The starting design was a nanobody directed at a ParE-like toxin domain-containing protein from Enterobacterales. Every structure and binding effect described here was computed, and none was measured in a laboratory.

Target sequence: MKPVILMPGLQVPRSAPPSCQKKAKEQVRRFRRGERNYKHLHVKGKHAPGRAWMKIDIGTSWRLLSRNSGDDWELLTHERYNNELWK

Starting nanobody: QVQLQESGGGLVQAGGSLRVSCAASGRTDDIYVTAWFRQAPGKEREFLAAMRWGGRTEYGDSVRGRFTISRDYAKNSVDLQLDGLRPEDTAVYYCAATLSSRLRRRAEPYAYWGQGTQVTVSS

Here is the predicted structure of the unmutated complex.
Amino acid sequence: MKPVILMPGLQVPRSAPPSCQKKAKEQVRRFRRGERNYKHLHVKGKHAPGRAWMKIDIGTSWRLLSRNSGDDWELLTHERYNNELWK
Amino acid sequence: QVQLQESGGGLVQAGGSLRVSCAASGRTDDIYVTAWFRQAPGKEREFLAAMRWGGRTEYGDSVRGRFTISRDYAKNSVDLQLDGLRPEDTAVYYCAATLSSRLRRRAEPYAYWGQGTQVTVSS
């Protein structure tokens, strides 16, 4: 199943509820306005400028993940988000 | 529905500095990349620098080390600091934006352009 590009720099799974997609879009827009609506993640491995891992919570069941300091975001279920952190 | 407006151009002596600013309005949070180009008379537009939302930057080879791109969230602008200016830097400086998910060094993919600001460097 191919993910949808909901806006430039935001991928969402087709299975995501429309309300979650809408919230994800707004959170990315808030980030782009300079709001600090995200948290940095400490992921073992390489850390380089422009490659910081960041998250934004979307309720209890969804997460936005960026692996590149907010250049690009991916909407994930909480379970898939945890799996990405353990890779 | 993105409008871009450049400012900060002017006349400066060789060796001097200028800061040009690109103010964006409209649906600016849908922009993927903001970039600066320049064009001297009789020449093609030349890529200078690009800025992504996470702060990643890219520079054209001819200006690396002399020009610095930055984002000012308070002014909603993407600025280009021009240091060590030379007469051959004389050109119209253009701000451009794309909604593509890829960085582009060529002018053709950029959907939105400002009117340009003149930078003139005297010897």

Residues are numbered sequentially along each chain, without an antibody numbering scheme. The nanobody's CDR1 sat against an arginine-rich target helix, where Asp29 formed salt bridges with target Arg29 and Arg33, and Asp30 formed one with target Arg29. Binder Tyr32 lay on the target's Pro8 and Gly9 and hydrogen bonded to its Asp72. From CDR2, Trp53 leaned on target Arg32, while Arg52 and Gly54 met target Asp71. Framework Tyr73 rested on target Arg33 and Gly34.

Each variant was made from the working design, meaning the best one so far, and compared with it.

## Variant 1: Asp30Tyr + Trp53Glu

Binder Asp30 had been paired with target Arg29, and binder Trp53 had lain against target Arg32. In this variant, the predicted interaction with the target was greatly weakened. No reliable pose emerged, and both changes were dropped. Tyrosine cannot form a salt bridge and glutamate lacks tryptophan's broad face, so either loss could have mattered.

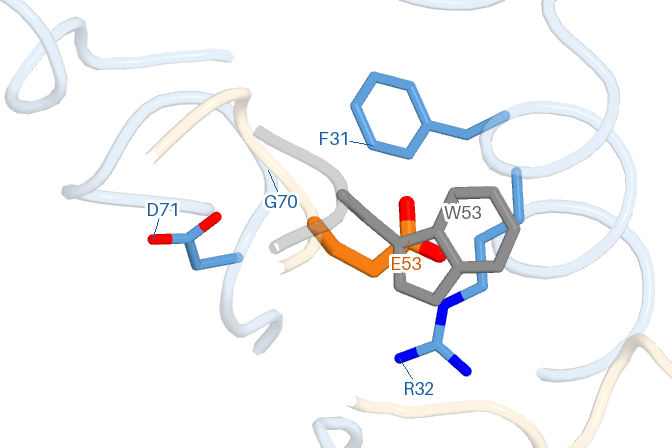
Trp53Glu laid onto the earlier pose near target Phe31, Arg32 and Asp71, with the old side chain gray, the new one orange and target residues blue. The close-ups each come from a single predicted structure, whose polar contacts are dashed; the description keeps to bonds found in a majority of the models.

## Variant 2: Arg52Lys + Trp53Tyr

These CDR2 neighbors had touched target Asp71 and Arg32, respectively. Following the changes, the binder was predicted to bind far more weakly, and its placement became uncertain. Positive charge and an aromatic ring were both retained, which suggests that the size or shape of at least one original side chain mattered.

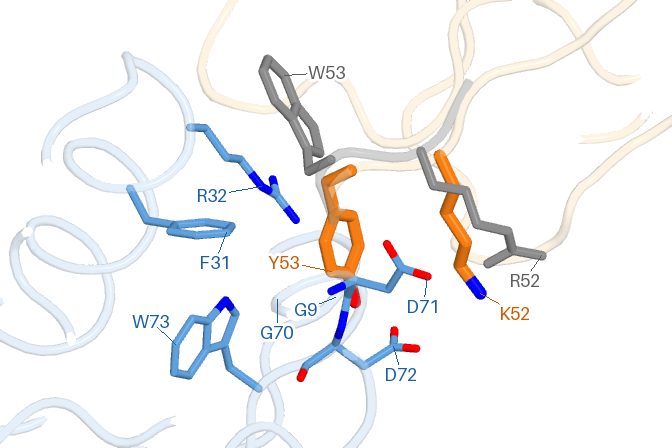
Arg52Lys + Trp53Tyr overlaid on the earlier pose, with target Arg32, Asp71 and Asp72.

## Variant 3: Ser101Gln

Ser101, in the binder's CDR3, had made no lasting contact with the target. Introduced into the binder, Ser101Gln gave a greatly improved predicted affinity, and this became the working design.

Gln101 hydrogen bonded to the backbone of target Gly9. Glutamine is longer than serine, and its amide probably spanned a gap that the short hydroxyl could not. CDR1 adjusted too: binder Asp29 gained contact with target Met7 but lost its salt bridge to Arg33, and binder Asp30 lost its bridge to target Arg29. The design therefore advanced despite giving up charge pairs.

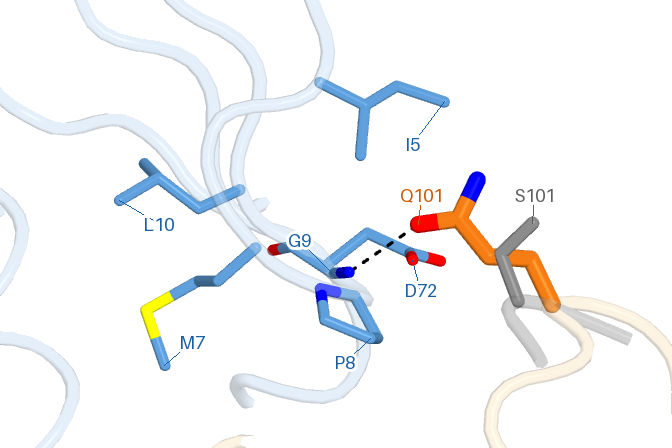
Ser101Gln beside target Ile5, Met7, Pro8 and Gly9.

## Variant 4: Asp29Asn + Gln101His

Binder Asp29 had touched target Met7 and formed a salt bridge with target Arg29, while Gln101 had bonded to the target's Gly9 backbone. Here the modelled interaction was much weaker, with no dependable pose. Asparagine removed a charge facing the basic helix, and histidine's ring may have been unable to reproduce glutamine's bond. The working design kept both original residues.

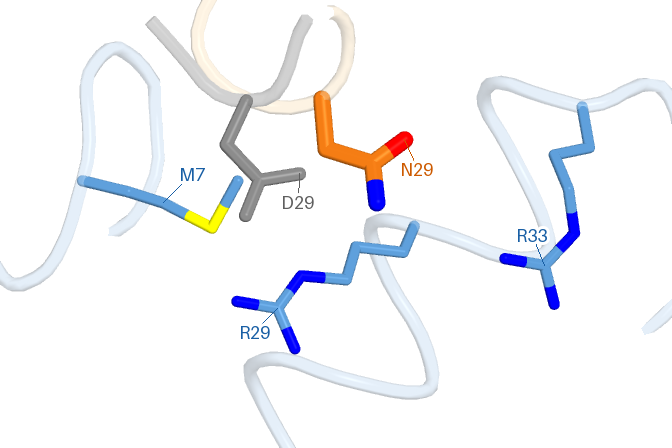
Asp29Asn placed on the earlier pose among target Met7, Arg29 and Arg33.

## Variant 5: Gln101Ser + Arg104Ser

Of these CDR3 residues, Gln101 had held the bond to target Gly9, and Arg104 had no regular partner. After the changes, the binder was expected to bind far more weakly, and it could not be placed with confidence. Returning to serine at 101 undid the earlier gain and could explain the drop, leaving the effect of Arg104Ser unclear.

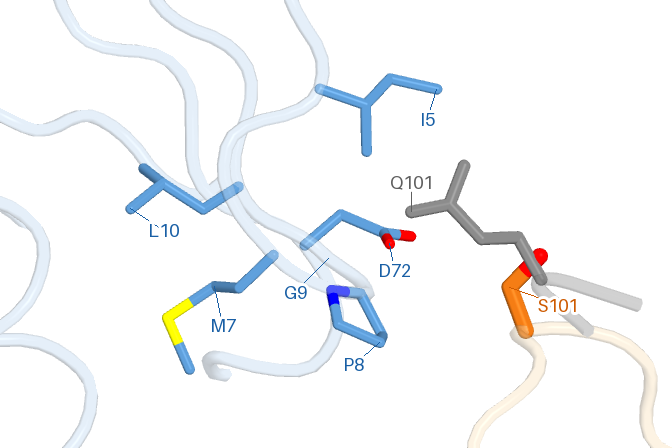
Gln101Ser next to target Met7, Pro8 and Gly9.

## Variant 6: Asp30Val + Arg56Lys

Binder Asp30 had only grazed target Pro8, and binder Arg56 had only brushed target Asp71. Together, the changes left the predicted affinity severely compromised, without a settled pose. Such light contacts do not explain so large a loss, though removing an acid near the target's arginines may have contributed.

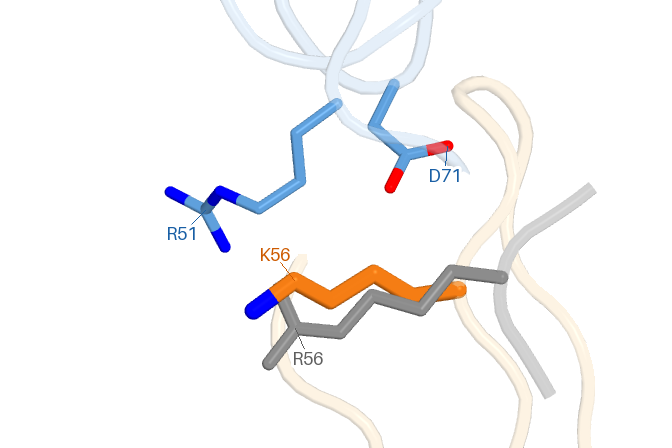
Arg56Lys superimposed on the earlier pose near target Arg51 and Asp71.

## Variant 7: Gly54Asn + Gln101Ile

Binder Gly54 had hydrogen bonded through its backbone to target Asp71, and Gln101 had bonded to target Gly9. In this variant, the computed interaction was sharply weakened, and the pair was discarded.

The pose shifted. Asn54 touched target Asp71 without the backbone bond, and Ile101 found no consistent partner. Binder Asp29 gained a salt bridge to target Lys25 and binder Trp53 reached target Pro8 and Gly9, but binder Tyr32 lost its hold on target Gly9 and Asp72. Isoleucine's side chain cannot hydrogen bond, and the new contacts apparently did not make up for the lost polar anchors.

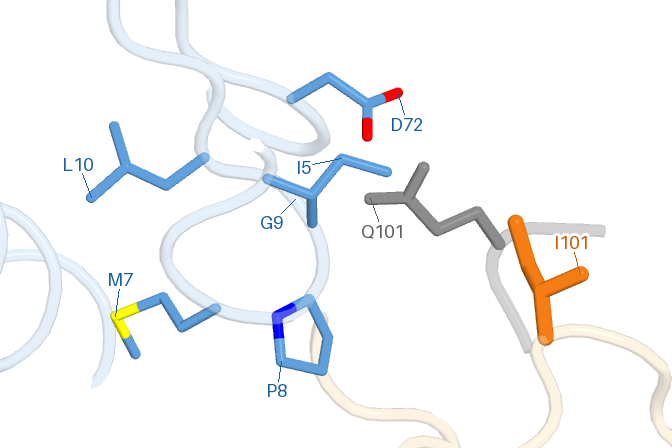
Gln101Ile with target Ile5, Pro8 and Gly9.

## Variant 8: Tyr32Phe + Gly54Pro

Binder Tyr32 had rested on target Pro8, Gly9 and Asp72, hydrogen bonding to the last, and Gly54 had bonded to target Asp71. With these changes, the binder was predicted to bind much more weakly, and no clear pose was found. Phenylalanine lacks the hydroxyl, while proline has no backbone NH and restricts the loop, so each plausibly removed a bond to the target's acidic loop.

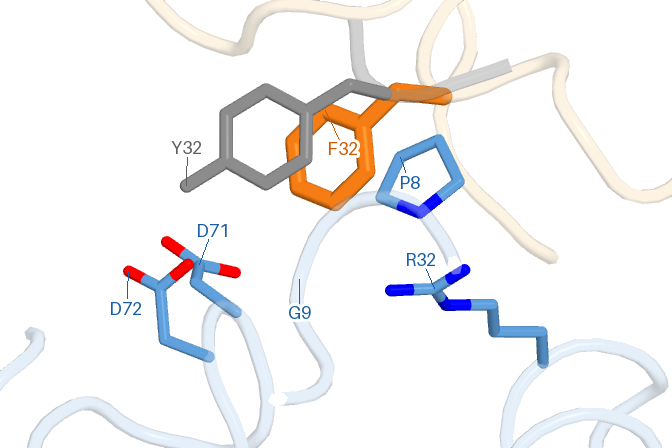
Tyr32Phe near target Pro8, Gly9 and Asp72.

## Variant 9: Leu103Ser + Arg104Gly

Neither CDR3 residue had been in sustained contact with the target. Introduced together, the changes improved the predicted affinity, and the variant became the working design.

The new residues stayed clear of the target as well. Elsewhere, binder Asp29 traded its salt bridge with target Arg29 for one with Arg33 and left Met7, while binder Asp30 regained its bridge to target Arg29. Binder Tyr32 lay less closely against target Asp72 but kept the hydrogen bond. The effect was presumably indirect, perhaps through CDR3 shape or reduced positive charge, and neither change can be credited alone.

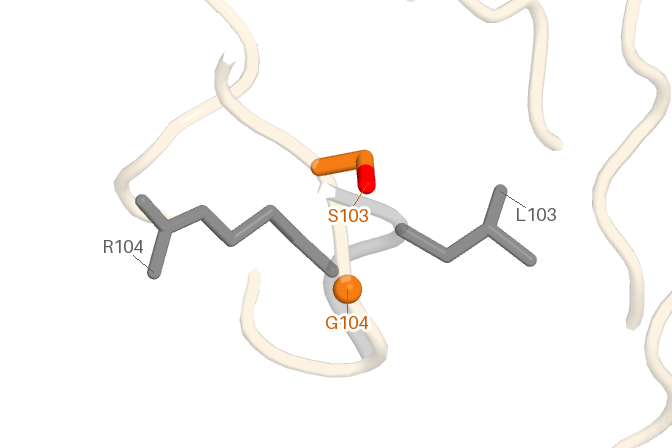
Leu103Ser + Arg104Gly, with no target residue near enough to draw.

## Variant 10: Tyr32Phe + Gln101Arg

Binder Tyr32 had covered target Pro8 and Gly9 and bonded to Asp72. Gln101 by now touched target Ile5 and Pro8 alongside its Gly9 bond. In this variant, the predicted interaction was greatly weakened, so the working design stood.

The binder moved, with Phe32 against target Asp71. Arg101 bonded to the backbone of that same aspartate and formed a salt bridge with target Asp72, and binder Arg52 gained a bridge to Asp71. Meanwhile, binder Asp29 lost contacts with target Arg29 and Arg32. The acidic loop may have drawn the new arginine toward it at the expense of the fit on the helix.

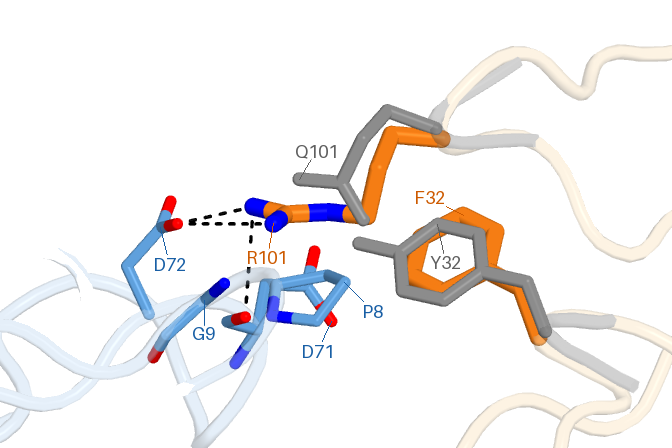
Tyr32Phe + Gln101Arg with the old binder laid onto the new pose, beside target Pro8, Gly9, Asp71 and Asp72.

## Variant 11: Arg27Gln + Trp53Glu

Binder Arg27 had sat near the like charge of target Arg29, and Trp53 had leaned on target Arg32. Following these changes, the binder was expected to bind far more weakly and had no trustworthy pose. Easing repulsion should help in principle, so suspicion falls on Trp53Glu, shared with variant 1. Glutamate there may also have been repelled by nearby target Asp71.

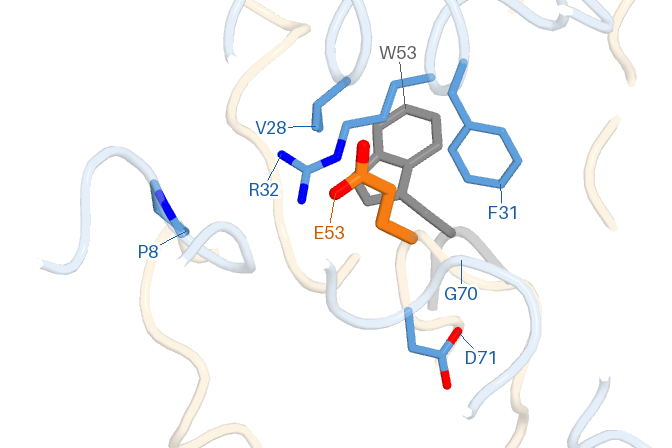
Trp53Glu set onto the earlier pose, with target Phe31, Arg32 and Asp71.

## Variant 12: Gln101Ser

Binder Gln101 had contacted target Ile5 and Pro8 and bonded to the Gly9 backbone. On its own, Gln101Ser severely compromised the predicted affinity and left the pose unresolved. This isolated position 101 again, now with Ser103 and Gly104 present, and supported the idea that serine was too short to anchor CDR3. Glutamine stayed.

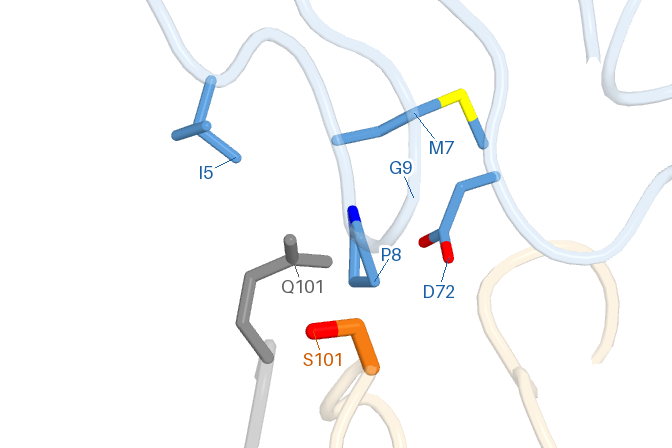
Gln101Ser alongside target Ile5, Pro8 and Gly9.

## Variant 13: Asp29Arg + Trp53Phe

Binder Asp29 had touched target Arg29, made a backbone hydrogen bond to Arg32 and paired with Arg33. Trp53 had also contacted target Arg32. Here the modelled interaction was much weaker, and no convincing arrangement emerged. The charge reversal probably set an arginine against several others, although phenylalanine's smaller ring could also have hurt.

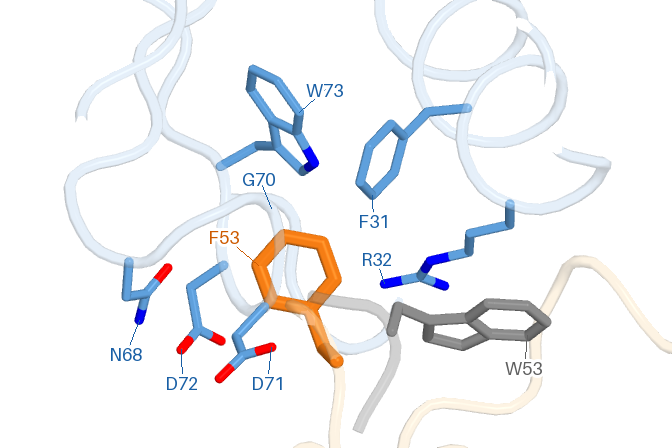
Trp53Phe overlaid on the earlier pose near target Phe31, Arg32 and Asp71.

## Variant 14: Ile31Asn + Gly54Asp

Binder Ile31 had made only glancing contact with target Arg32, and Gly54 had bonded to target Asp71. After these changes, the binder was predicted to bind far more weakly, with its position in doubt. Aspartate at 54 likely brought crowding and repulsion beside target Asp71, but the share due to Ile31Asn is unknown.

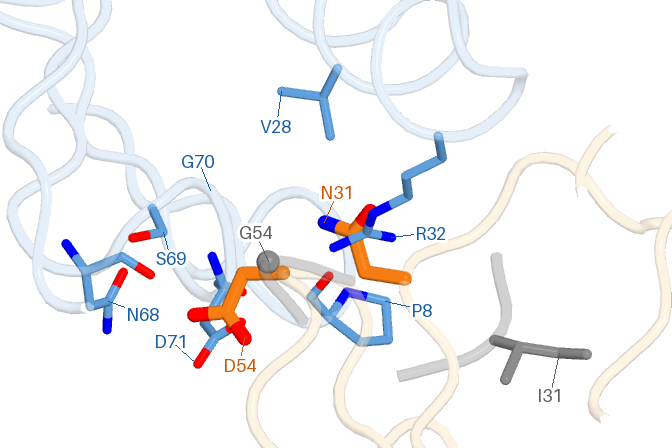
Ile31Asn + Gly54Asp placed on the earlier pose, with target Arg32, Gly70 and Asp71.

## Variant 15: Gln101Ser + Gly104Gln

Binder Gln101 had engaged target Ile5, Pro8 and Gly9, whereas Gly104 had no stable contact. Introduced together, the changes greatly reduced the predicted affinity and yielded no firm pose. Gln101Ser alone had done the same, so the result showed only that glutamine at 104 did not rescue it.

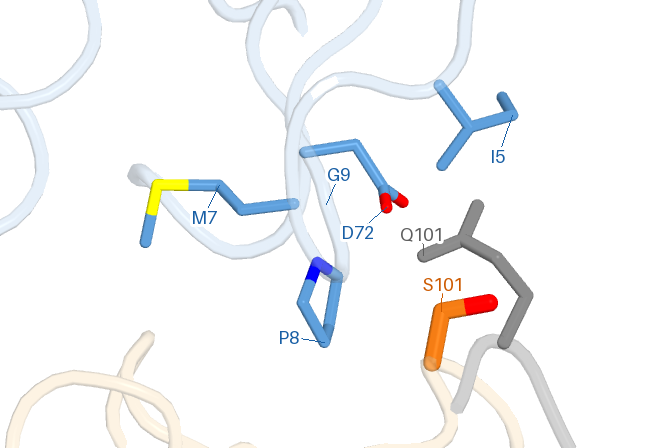
Gln101Ser by target Ile5, Met7, Pro8 and Gly9.

## Variant 16: Trp53Phe + Gly54Ala

Binder Trp53 had lain on target Arg32, and the Gly54 backbone had bonded to target Asp71. In this variant, the computed interaction was sharply weakened, and the binder could not be reliably positioned. The smaller ring may have covered the arginine less well, or even a methyl group at 54 may have disturbed the loop.

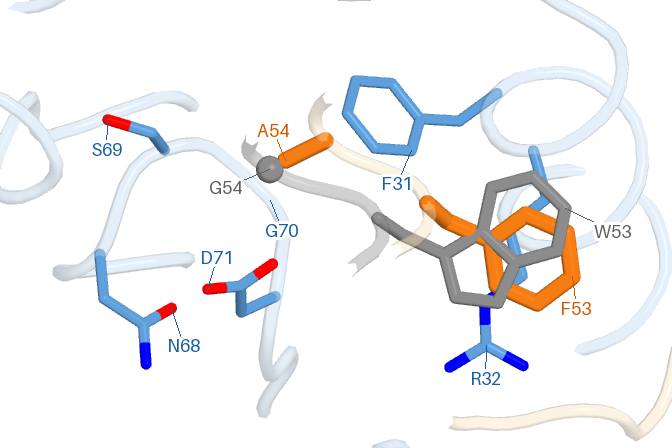
Trp53Phe + Gly54Ala near target Arg32, Gly70 and Asp71.

## Variant 17: Asp29Glu + Arg56Gly

Binder Asp29 had engaged target Arg29, Arg32 and Arg33, and binder Arg56 had sat close to the like charge of target Arg51. Following these changes, the binder was predicted to bind more strongly, and both were kept.

Glu29 preserved the backbone bond to target Arg32 and the salt bridge to Arg33, and now nestled against all three helix arginines. Binder Gly56 and Gly55 each gained a backbone bond to target Asp71, and binder Ile31 gained one to target Arg32, though Gln101 lost contact with target Pro8. The longer acid probably fitted the helix better, while glycine may have relieved repulsion and let CDR2 close around Asp71. The two contributions were not separated.

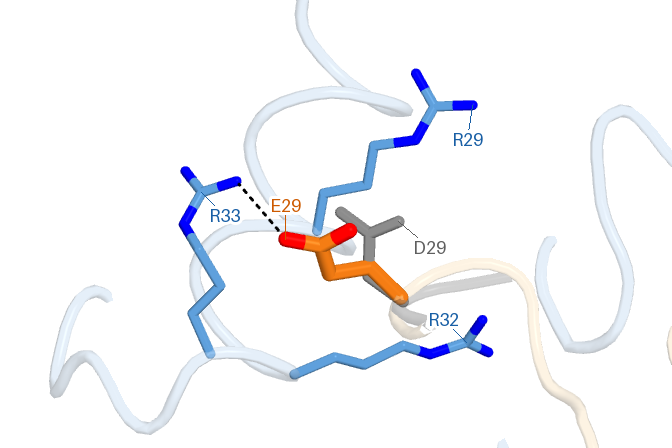
Asp29Glu among target Arg29, Arg32 and Arg33.

## The resulting design

Variant 17 was the best overall, carrying Asp29Glu + Arg56Gly + Ser101Gln + Leu103Ser + Arg104Gly. It was predicted to bind far better than the starting design, with a confidently modelled interface.

Final nanobody: QVQLQESGGGLVQAGGSLRVSCAASGRTEDIYVTAWFRQAPGKEREFLAAMRWGGGTEYGDSVRGRFTISRDYAKNSVDLQLDGLRPEDTAVYYCAATLSQRSGRRAEPYAYWGQGTQVTVSS

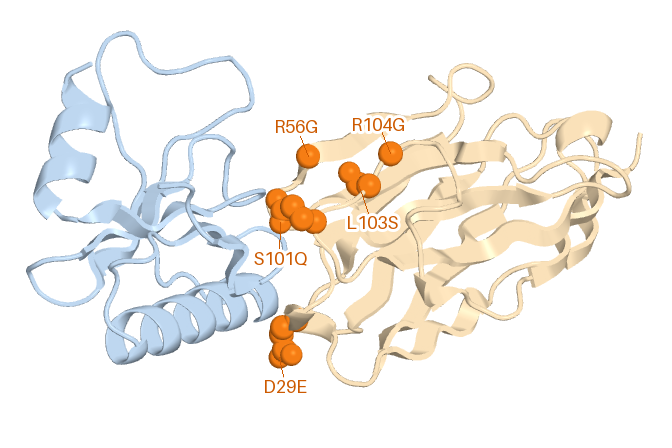
The whole final complex, with the target pale blue, the binder pale orange and side chains that differ from the start as orange spheres.

## What this target wants

The predictions favored glutamine at binder position 101, long enough to reach the target's Gly9 backbone. This was the only change whose benefit was isolated. Against the target's basic helix, they favored acids at binder 29 and 30, with glutamate at 29 in the best design, and tryptophan at 53 over target Arg32. Binder Tyr32 supplied a ring for target Pro8 and Gly9 and a hydroxyl for Asp72. Around target Asp71, the preferred arrangement was binder Arg52 with glycines at 54 to 56 bonding through their backbones. Small residues suited binder 103 and 104, apparently indirectly.

The predictions disfavored variants that replaced Gln101 or Trp53, removed the CDR1 acids or the Tyr32 hydroxyl, or added a side chain at 54. Apart from position 101, these warnings rested on paired changes, so they are less certain for any single residue.